# Variants of a minibinder against a DUF6985 domain-containing protein

The target is a bacterial DUF6985 domain-containing protein.

Target sequence: MKKDELFGEIVYEDLWIGTTEITMFGKNPKILLNIYGEENEEITPNQRDAFSQFKANITNIVKESEDEIFKYYLENFEDYRAMQSDSEEVEKIAPKISSIEELGKLVTPTCLLIRYDFDDGIRRVGILCDCTWEREHGLGISIEDEKVLEVGLQDIVL

Starting binder sequence: SRRKNMVKAAKYLKQLGKLLPSLTEEDAEKAEETAEELKKVYSGSSPDAQKKIKKAEEKIKEFQ

This is the structural model for those sequences.
């Protein structure tokens, strides 16, 4: 365990692990903070900037994330419904929805991920979520330079 | 575990991303070794992550 000026208390286990807060879908849970890196190497200035800029722009990034998840869900939910054999269960995990508020009942953010520094000047962050329609692979939001790049399964933010 | 698999994949993709832009003969050997490690984590990755892994392998083949 070490204390970091920016990240607070973090512990290394395969990567750096701490906690943070996010306001998303009108809720403000405490979630994991994961920072890729090696135990014997410094968290880079790029990674520190990625976290700082994310926090400074969080309202806009989260709103864009919510909108992009909603678009992703509407594009894919019929496919997820077709995978279910139990008609009552399908209405619980992949209902037809028409609002961000309804979407918020299906999605729970669990982790903010600061990705590796690729030495190209791009700040790379991920938001990892549980979701009702895809429990095995979850949901991931890839963010570069404070803009949502992609929504998909959690490990799109490798 | 899945987290450990994702961390390994991310580490190897980062290593490849640093090597590919200006590959030398020495870097080509490192890129091949990294690609072999990436193949080991491929089957444990989601379909979306597998696409990114395949794209990285294609870039190595273009160098060779």

Nothing here is measured in a lab: every structure is computed, and every outcome is judged from the predicted interface.

## A10I

Problem: Binder A10, in helix 1, rests against target Y36, Y116 and L158. Would A10I bind any differently from the starting design?

Solution: Yes, it is predicted to bind more weakly, so the start remains the current lead. The variant cannot be placed reliably on the target. Isoleucine is probably too bulky for this space.

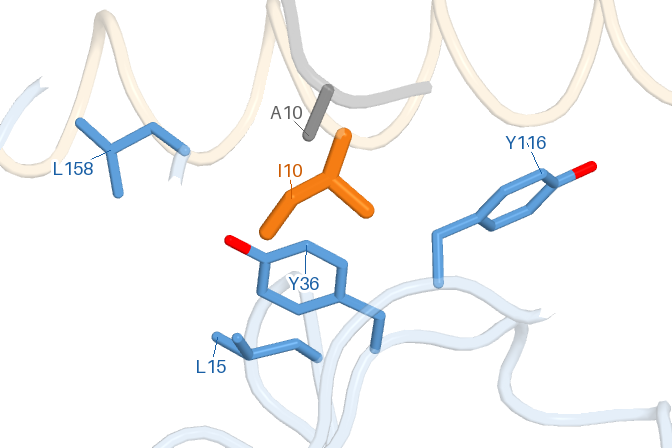
A10I near target L15, Y36, Y116 and L158, with the old side chain gray, the new one orange and target residues blue. Dashes in these pictures mark polar contacts in a single prediction; a bond that most other predictions lack is treated as absent in the text.

## L13P

Problem: Binder L13, in helix 1, touches target L158. Does L13P send predicted binding up or down, or leave it flat?

Solution: Down, and the edit is dropped. No dependable model of the complex emerges. Proline lacks the backbone NH that a helix needs and likely distorts helix 1.

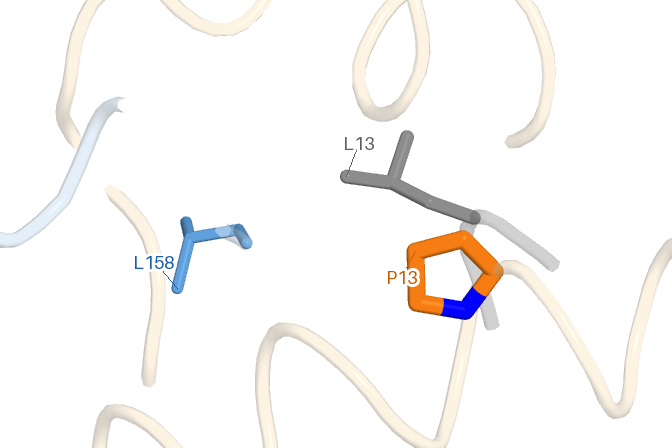
L13P beside target L158.

## K14Y/S46N

Problem: Binder K14, in helix 1, lies against target Y116. Binder S46, in a loop, touches target H137 and L153 and hydrogen-bonds to D155. Does K14Y/S46N compromise binding?

Solution: No, predicted binding is far stronger, and this variant becomes the current lead. The binder shifts, with Y14 meeting target Y116 and F118, while N46 bonds to the backbone of target D155 and touches L158. Wider nonpolar contact or the new loop arrangement could help, but neither edit is tested alone.

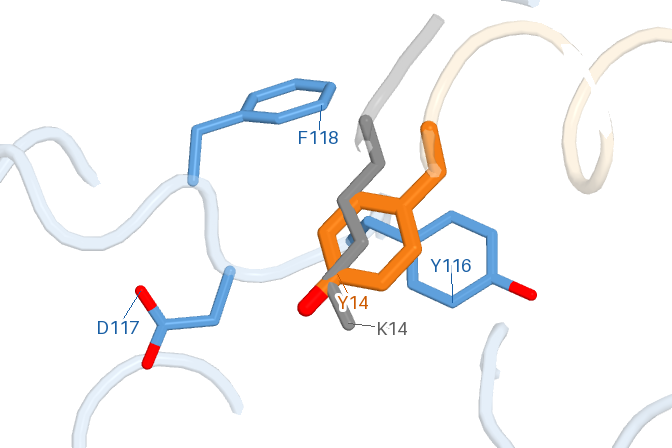
K14Y beside target Y116, D117 and F118.

## M6K/A10N

Problem: In helix 1, binder M6 touches target D155 and L158, and binder A10 touches target Y36 and L158. How does M6K/A10N compare with the current lead in affinity?

Solution: It is predicted to fall far short and is dropped. The binder moves, K6 forms a salt bridge with target D155, and N10 hydrogen-bonds to target Y36 and the L158 backbone. Burying polar groups in a largely nonpolar patch may cost more than these bonds repay, though either edit could be responsible.

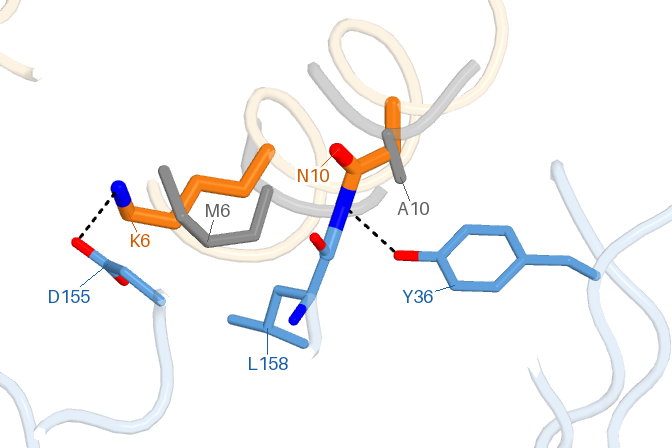
M6K/A10N with target Y36, D155 and L158.

## K52V

Problem: Binder K52, in helix 3, makes no lasting contact with the target in the current lead. What is the predicted effect of K52V on binding?

Solution: Neutral, so lysine stays. Valine does not engage the target either, which may be why the edit matters little here.

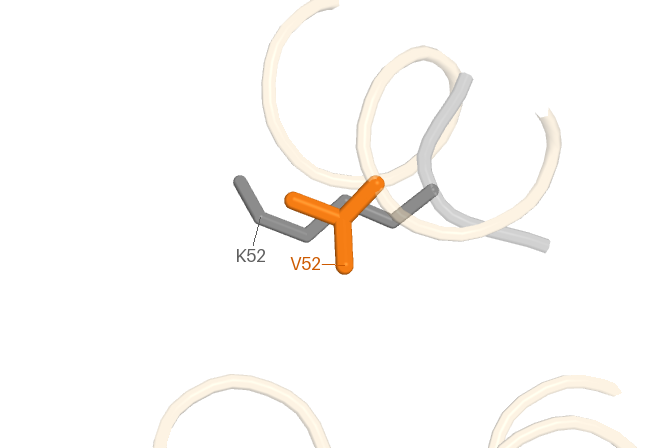
K52V, with no target residue near enough to show.

## Y14I

Problem: Binder Y14 lies against target Y116 and F118. Would Y14I change how tightly the binder holds?

Solution: Yes, modelled binding is far weaker, and tyrosine stays. I14 reaches the same aromatic residues, but contacts along helix 1 rearrange, and binder R3 and K11 lose hydrogen bonds to target N34 and Y12, respectively. Isoleucine branches next to the backbone, which may hinder how the helix sits.

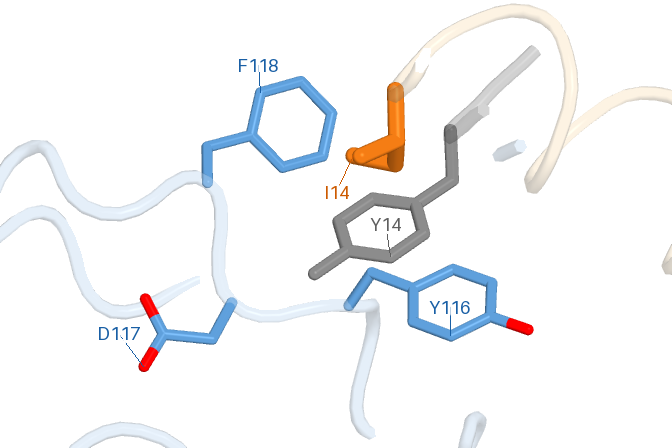
Y14I beside target Y116, D117 and F118.

## Y42R

Problem: Binder Y42, in a loop, hydrogen-bonds to target D155 and rests against it and L158. Is predicted binding up, down or flat with Y42R?

Solution: Flat, and the current lead stands. R42 bonds to target H137 instead, and binder N46 gains a bond to the backbone of target I156. Gains and losses may roughly cancel.

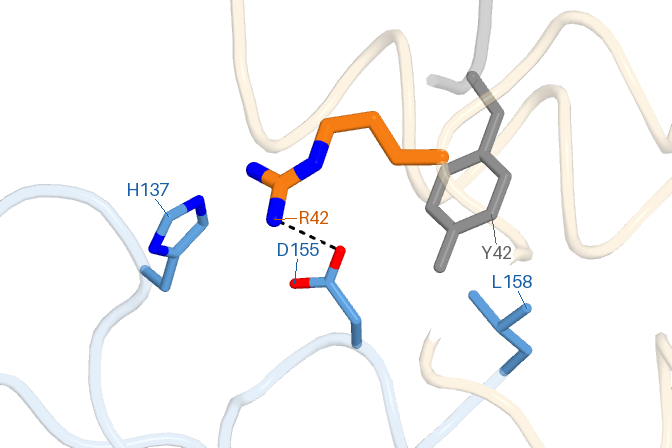
Y42R with target H137, D155 and L158.

## S45D

Problem: Binder S45, in a loop, only grazes target D155. Does S45D compromise binding?

Solution: It does not; it strengthens predicted binding and joins the current lead. D45 also just brushes target D155, so the contacts do not explain the gain. Aspartate might steady the binder's own loop.

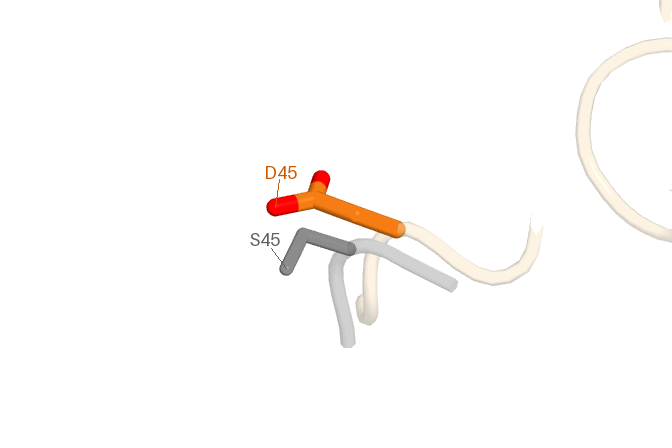
S45D, with no target residue near enough to show.

## V7Y/Y42W

Problem: Binder V7, in helix 1, sits against target D14, L15 and Y36. Binder Y42 bonds to target D155 and touches L158. How does the affinity of V7Y/Y42W compare with that of the current lead?

Solution: Its computed affinity falls far short, and neither edit is kept. Y7 touches only target L15, while W42 stays against target D155 and L158 without the hydrogen bond. An oversized ring at binder position 7 is a plausible cause, but the two effects cannot be separated.

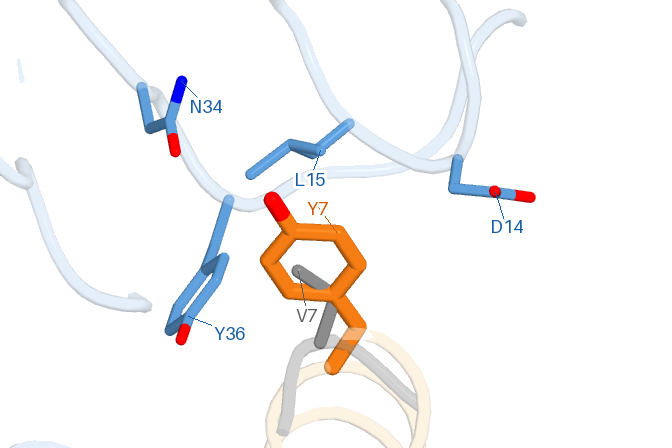
V7Y with target D14, L15, N34 and Y36.

## K52V on the S45D background

Problem: Binder K52 still has no stable partner on the target, and the current lead now carries D45. What does K52V do to predicted binding?

Solution: The effect is negative, so lysine stays. V52 makes no lasting contact, while distant binder R2 trades a backbone bond with target E136 for a salt bridge with D155. The contacts do not clearly explain why a previously neutral edit now hurts.

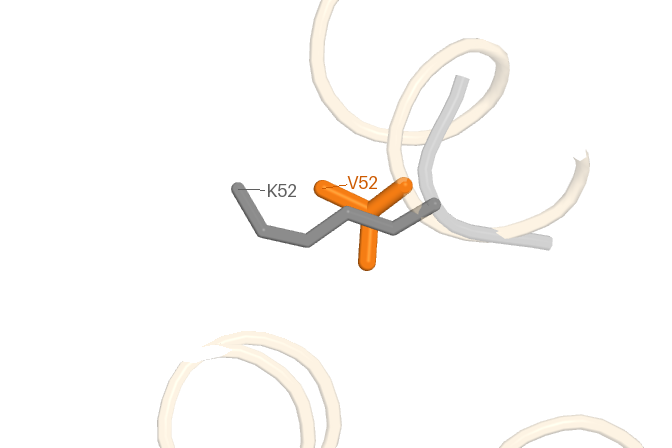
K52V, with no target residue close enough to appear.

## N46R

Problem: Binder N46 bonds to the backbone of target D155 and touches L158. Would N46R bind any differently from the current lead?

Solution: Yes, more weakly in the prediction, and asparagine stays. R46 bonds to the backbones of target D155 and I156 but brings its positive charge near target R115. Repulsion probably outweighs those bonds.

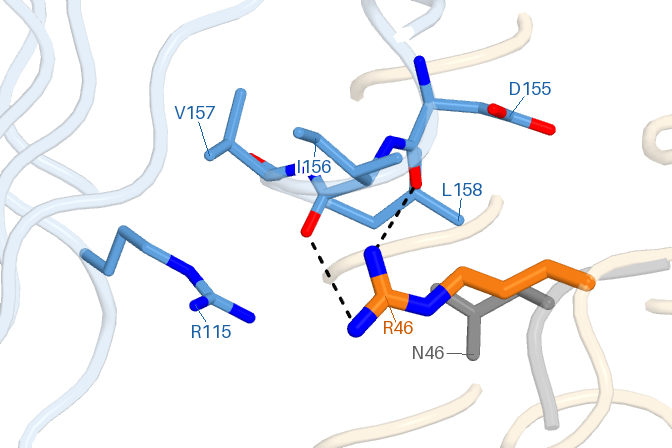
N46R with target R115, D155, I156, V157 and L158.

## Y14Q/N46E

Problem: Binder Y14 meets target Y116 and F118, and binder N46 holds the backbone of target D155. Does Y14Q/N46E move expected binding up or down, or leave it flat?

Solution: Down, and both edits are dropped. The binder shifts, and Q14 keeps the aromatic contacts and bonds to the backbone of target D117, but E46 hardly reaches target D155. Losing that anchor and placing acid near acid may be the cause, though Q14 could contribute.

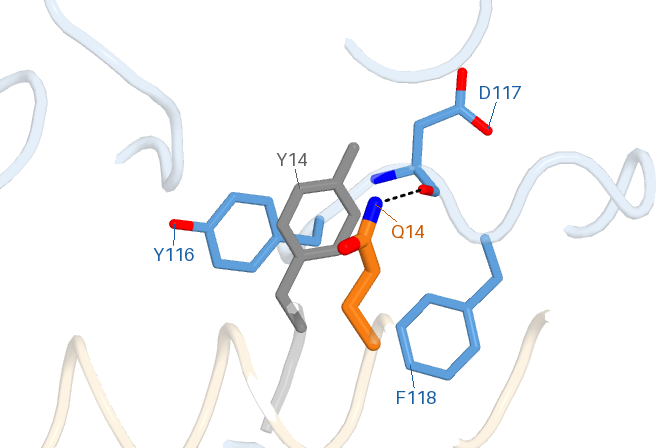
Y14Q beside target Y116, D117 and F118.

## A10V

Problem: Binder A10 nestles against target Y36 and L158. Does A10V compromise binding?

Solution: Yes, predicted binding is severely compromised, and alanine stays. V10 also reaches target Y116, but binder V7 loses contact with target D14, and binder Y42 no longer rests against target D155. As with isoleucine, extra bulk seems to keep the helix from settling.

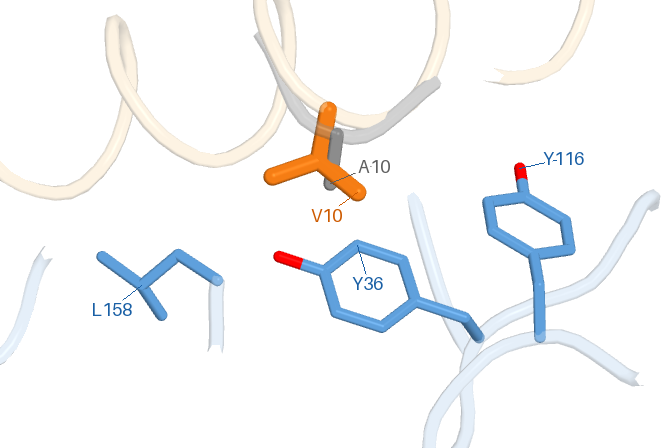
A10V among target Y36, Y116 and L158.

## R2N/Y42R

Problem: Binder R2, in helix 1, bonds to the backbone of target E136 and touches H137. Binder Y42 engages target D155 and L158. How does R2N/Y42R measure up to the current lead in affinity?

Solution: It is predicted to fall short and is not kept. N2 only skims target E136, and R42 only skims target D155. Y42R alone is neutral on an earlier lead, so the cost may come from R2N or from loosening both sites together.

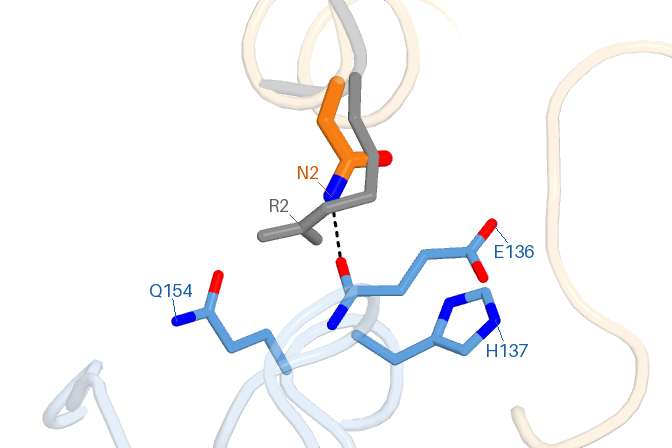
R2N with target E136, H137 and Q154.

## Y14A

Problem: Binder Y14 sets its ring against target Y116 and F118. What is the modelled effect of Y14A on binding?

Solution: Positive, and this variant becomes the current lead. A14 still touches both residues. Binder R3 gains salt bridges with target E13 and D14, although binder R2 lets go of target E136 and H137. A small, helix-favoring residue may let helix 1 seat better.

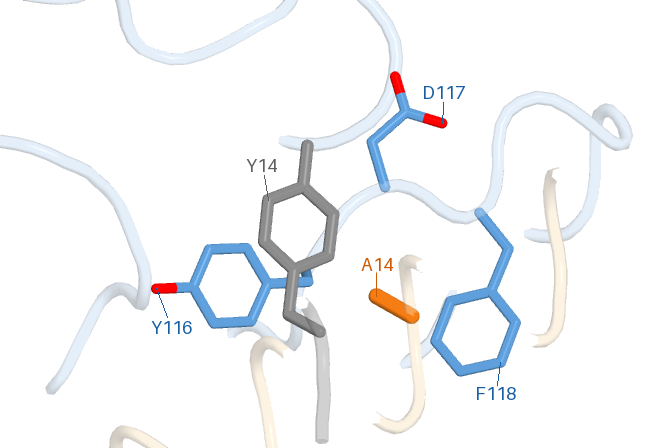
Y14A beside target Y116, D117 and F118.

## L13I/A14Y

Problem: Binder L13 now touches target F118 and L158, and binder A14 touches target Y116 and F118. Would L13I/A14Y bind any differently from the current lead?

Solution: Yes, it is expected to bind more weakly, and it is dropped. I13 keeps only target L158, Y14 meets both aromatic residues, and binder R3 loses its salt bridges. Restoring tyrosine probably undoes the previous gain, and the share due to L13I is unknown.

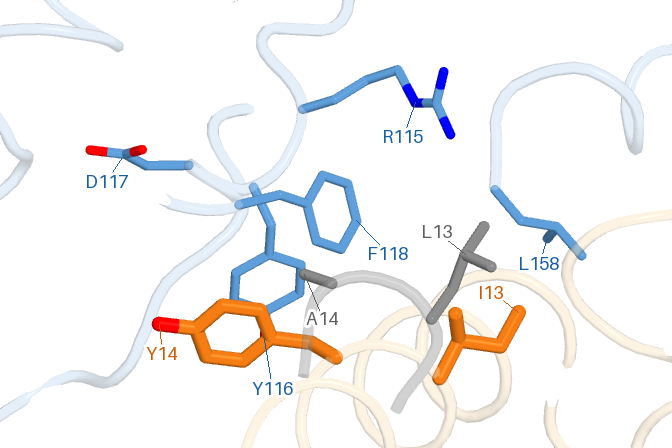
L13I/A14Y with target R115, Y116, D117, F118 and L158.

## K14A/S45D/S46N and what the target wants

The best design overall carries K14A/S45D/S46N. It has a confidently modelled interface and is predicted to bind far better than the start.

Final sequence: SRRKNMVKAAKYLAQLGKLLPSLTEEDAEKAEETAEELKKVYSGDNPDAQKKIKKAEEKIKEFQ

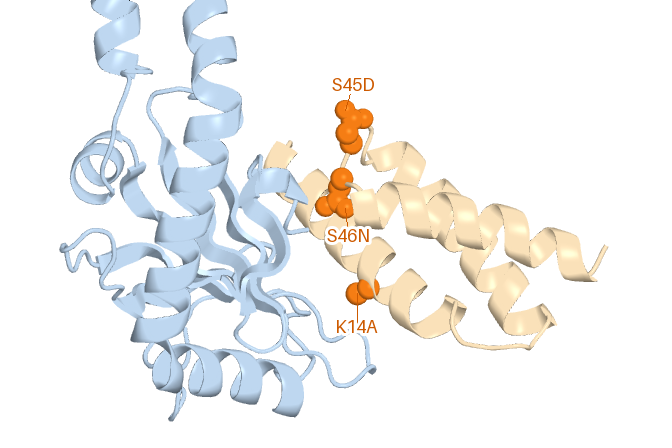
The final complex, with the target pale blue, the binder pale orange and side chains that differ from the start as orange spheres.

The predictions favor a helix 1 with a close-fitting nonpolar face, where binder M6, V7, A9, A10, L13 and A14 together cover target Y36, Y116, F118 and L158. Alanine is the best residue tried at binder positions 10 and 14. Positive side chains flank this patch: binder R3 pairs with target E13 and D14, binder K11 with target E38, and binder K18 with target D119.

In the binder's loop, the predictions favor asparagine at 46, which bonds to the backbones of target D155 and I156, and aspartate at 45, despite its scant contact. Binder Y42 bonds to target D155, though arginine is tolerated there on one background. With D45 present, binder K52 is better kept than changed to valine.

The predictions disfavor added bulk at binder position 10, proline at 13, isoleucine at 14 and arginine at 46. Lysine at 6, tyrosine at 7 and glutamate at 46 are also suspect, but each appears only alongside another edit.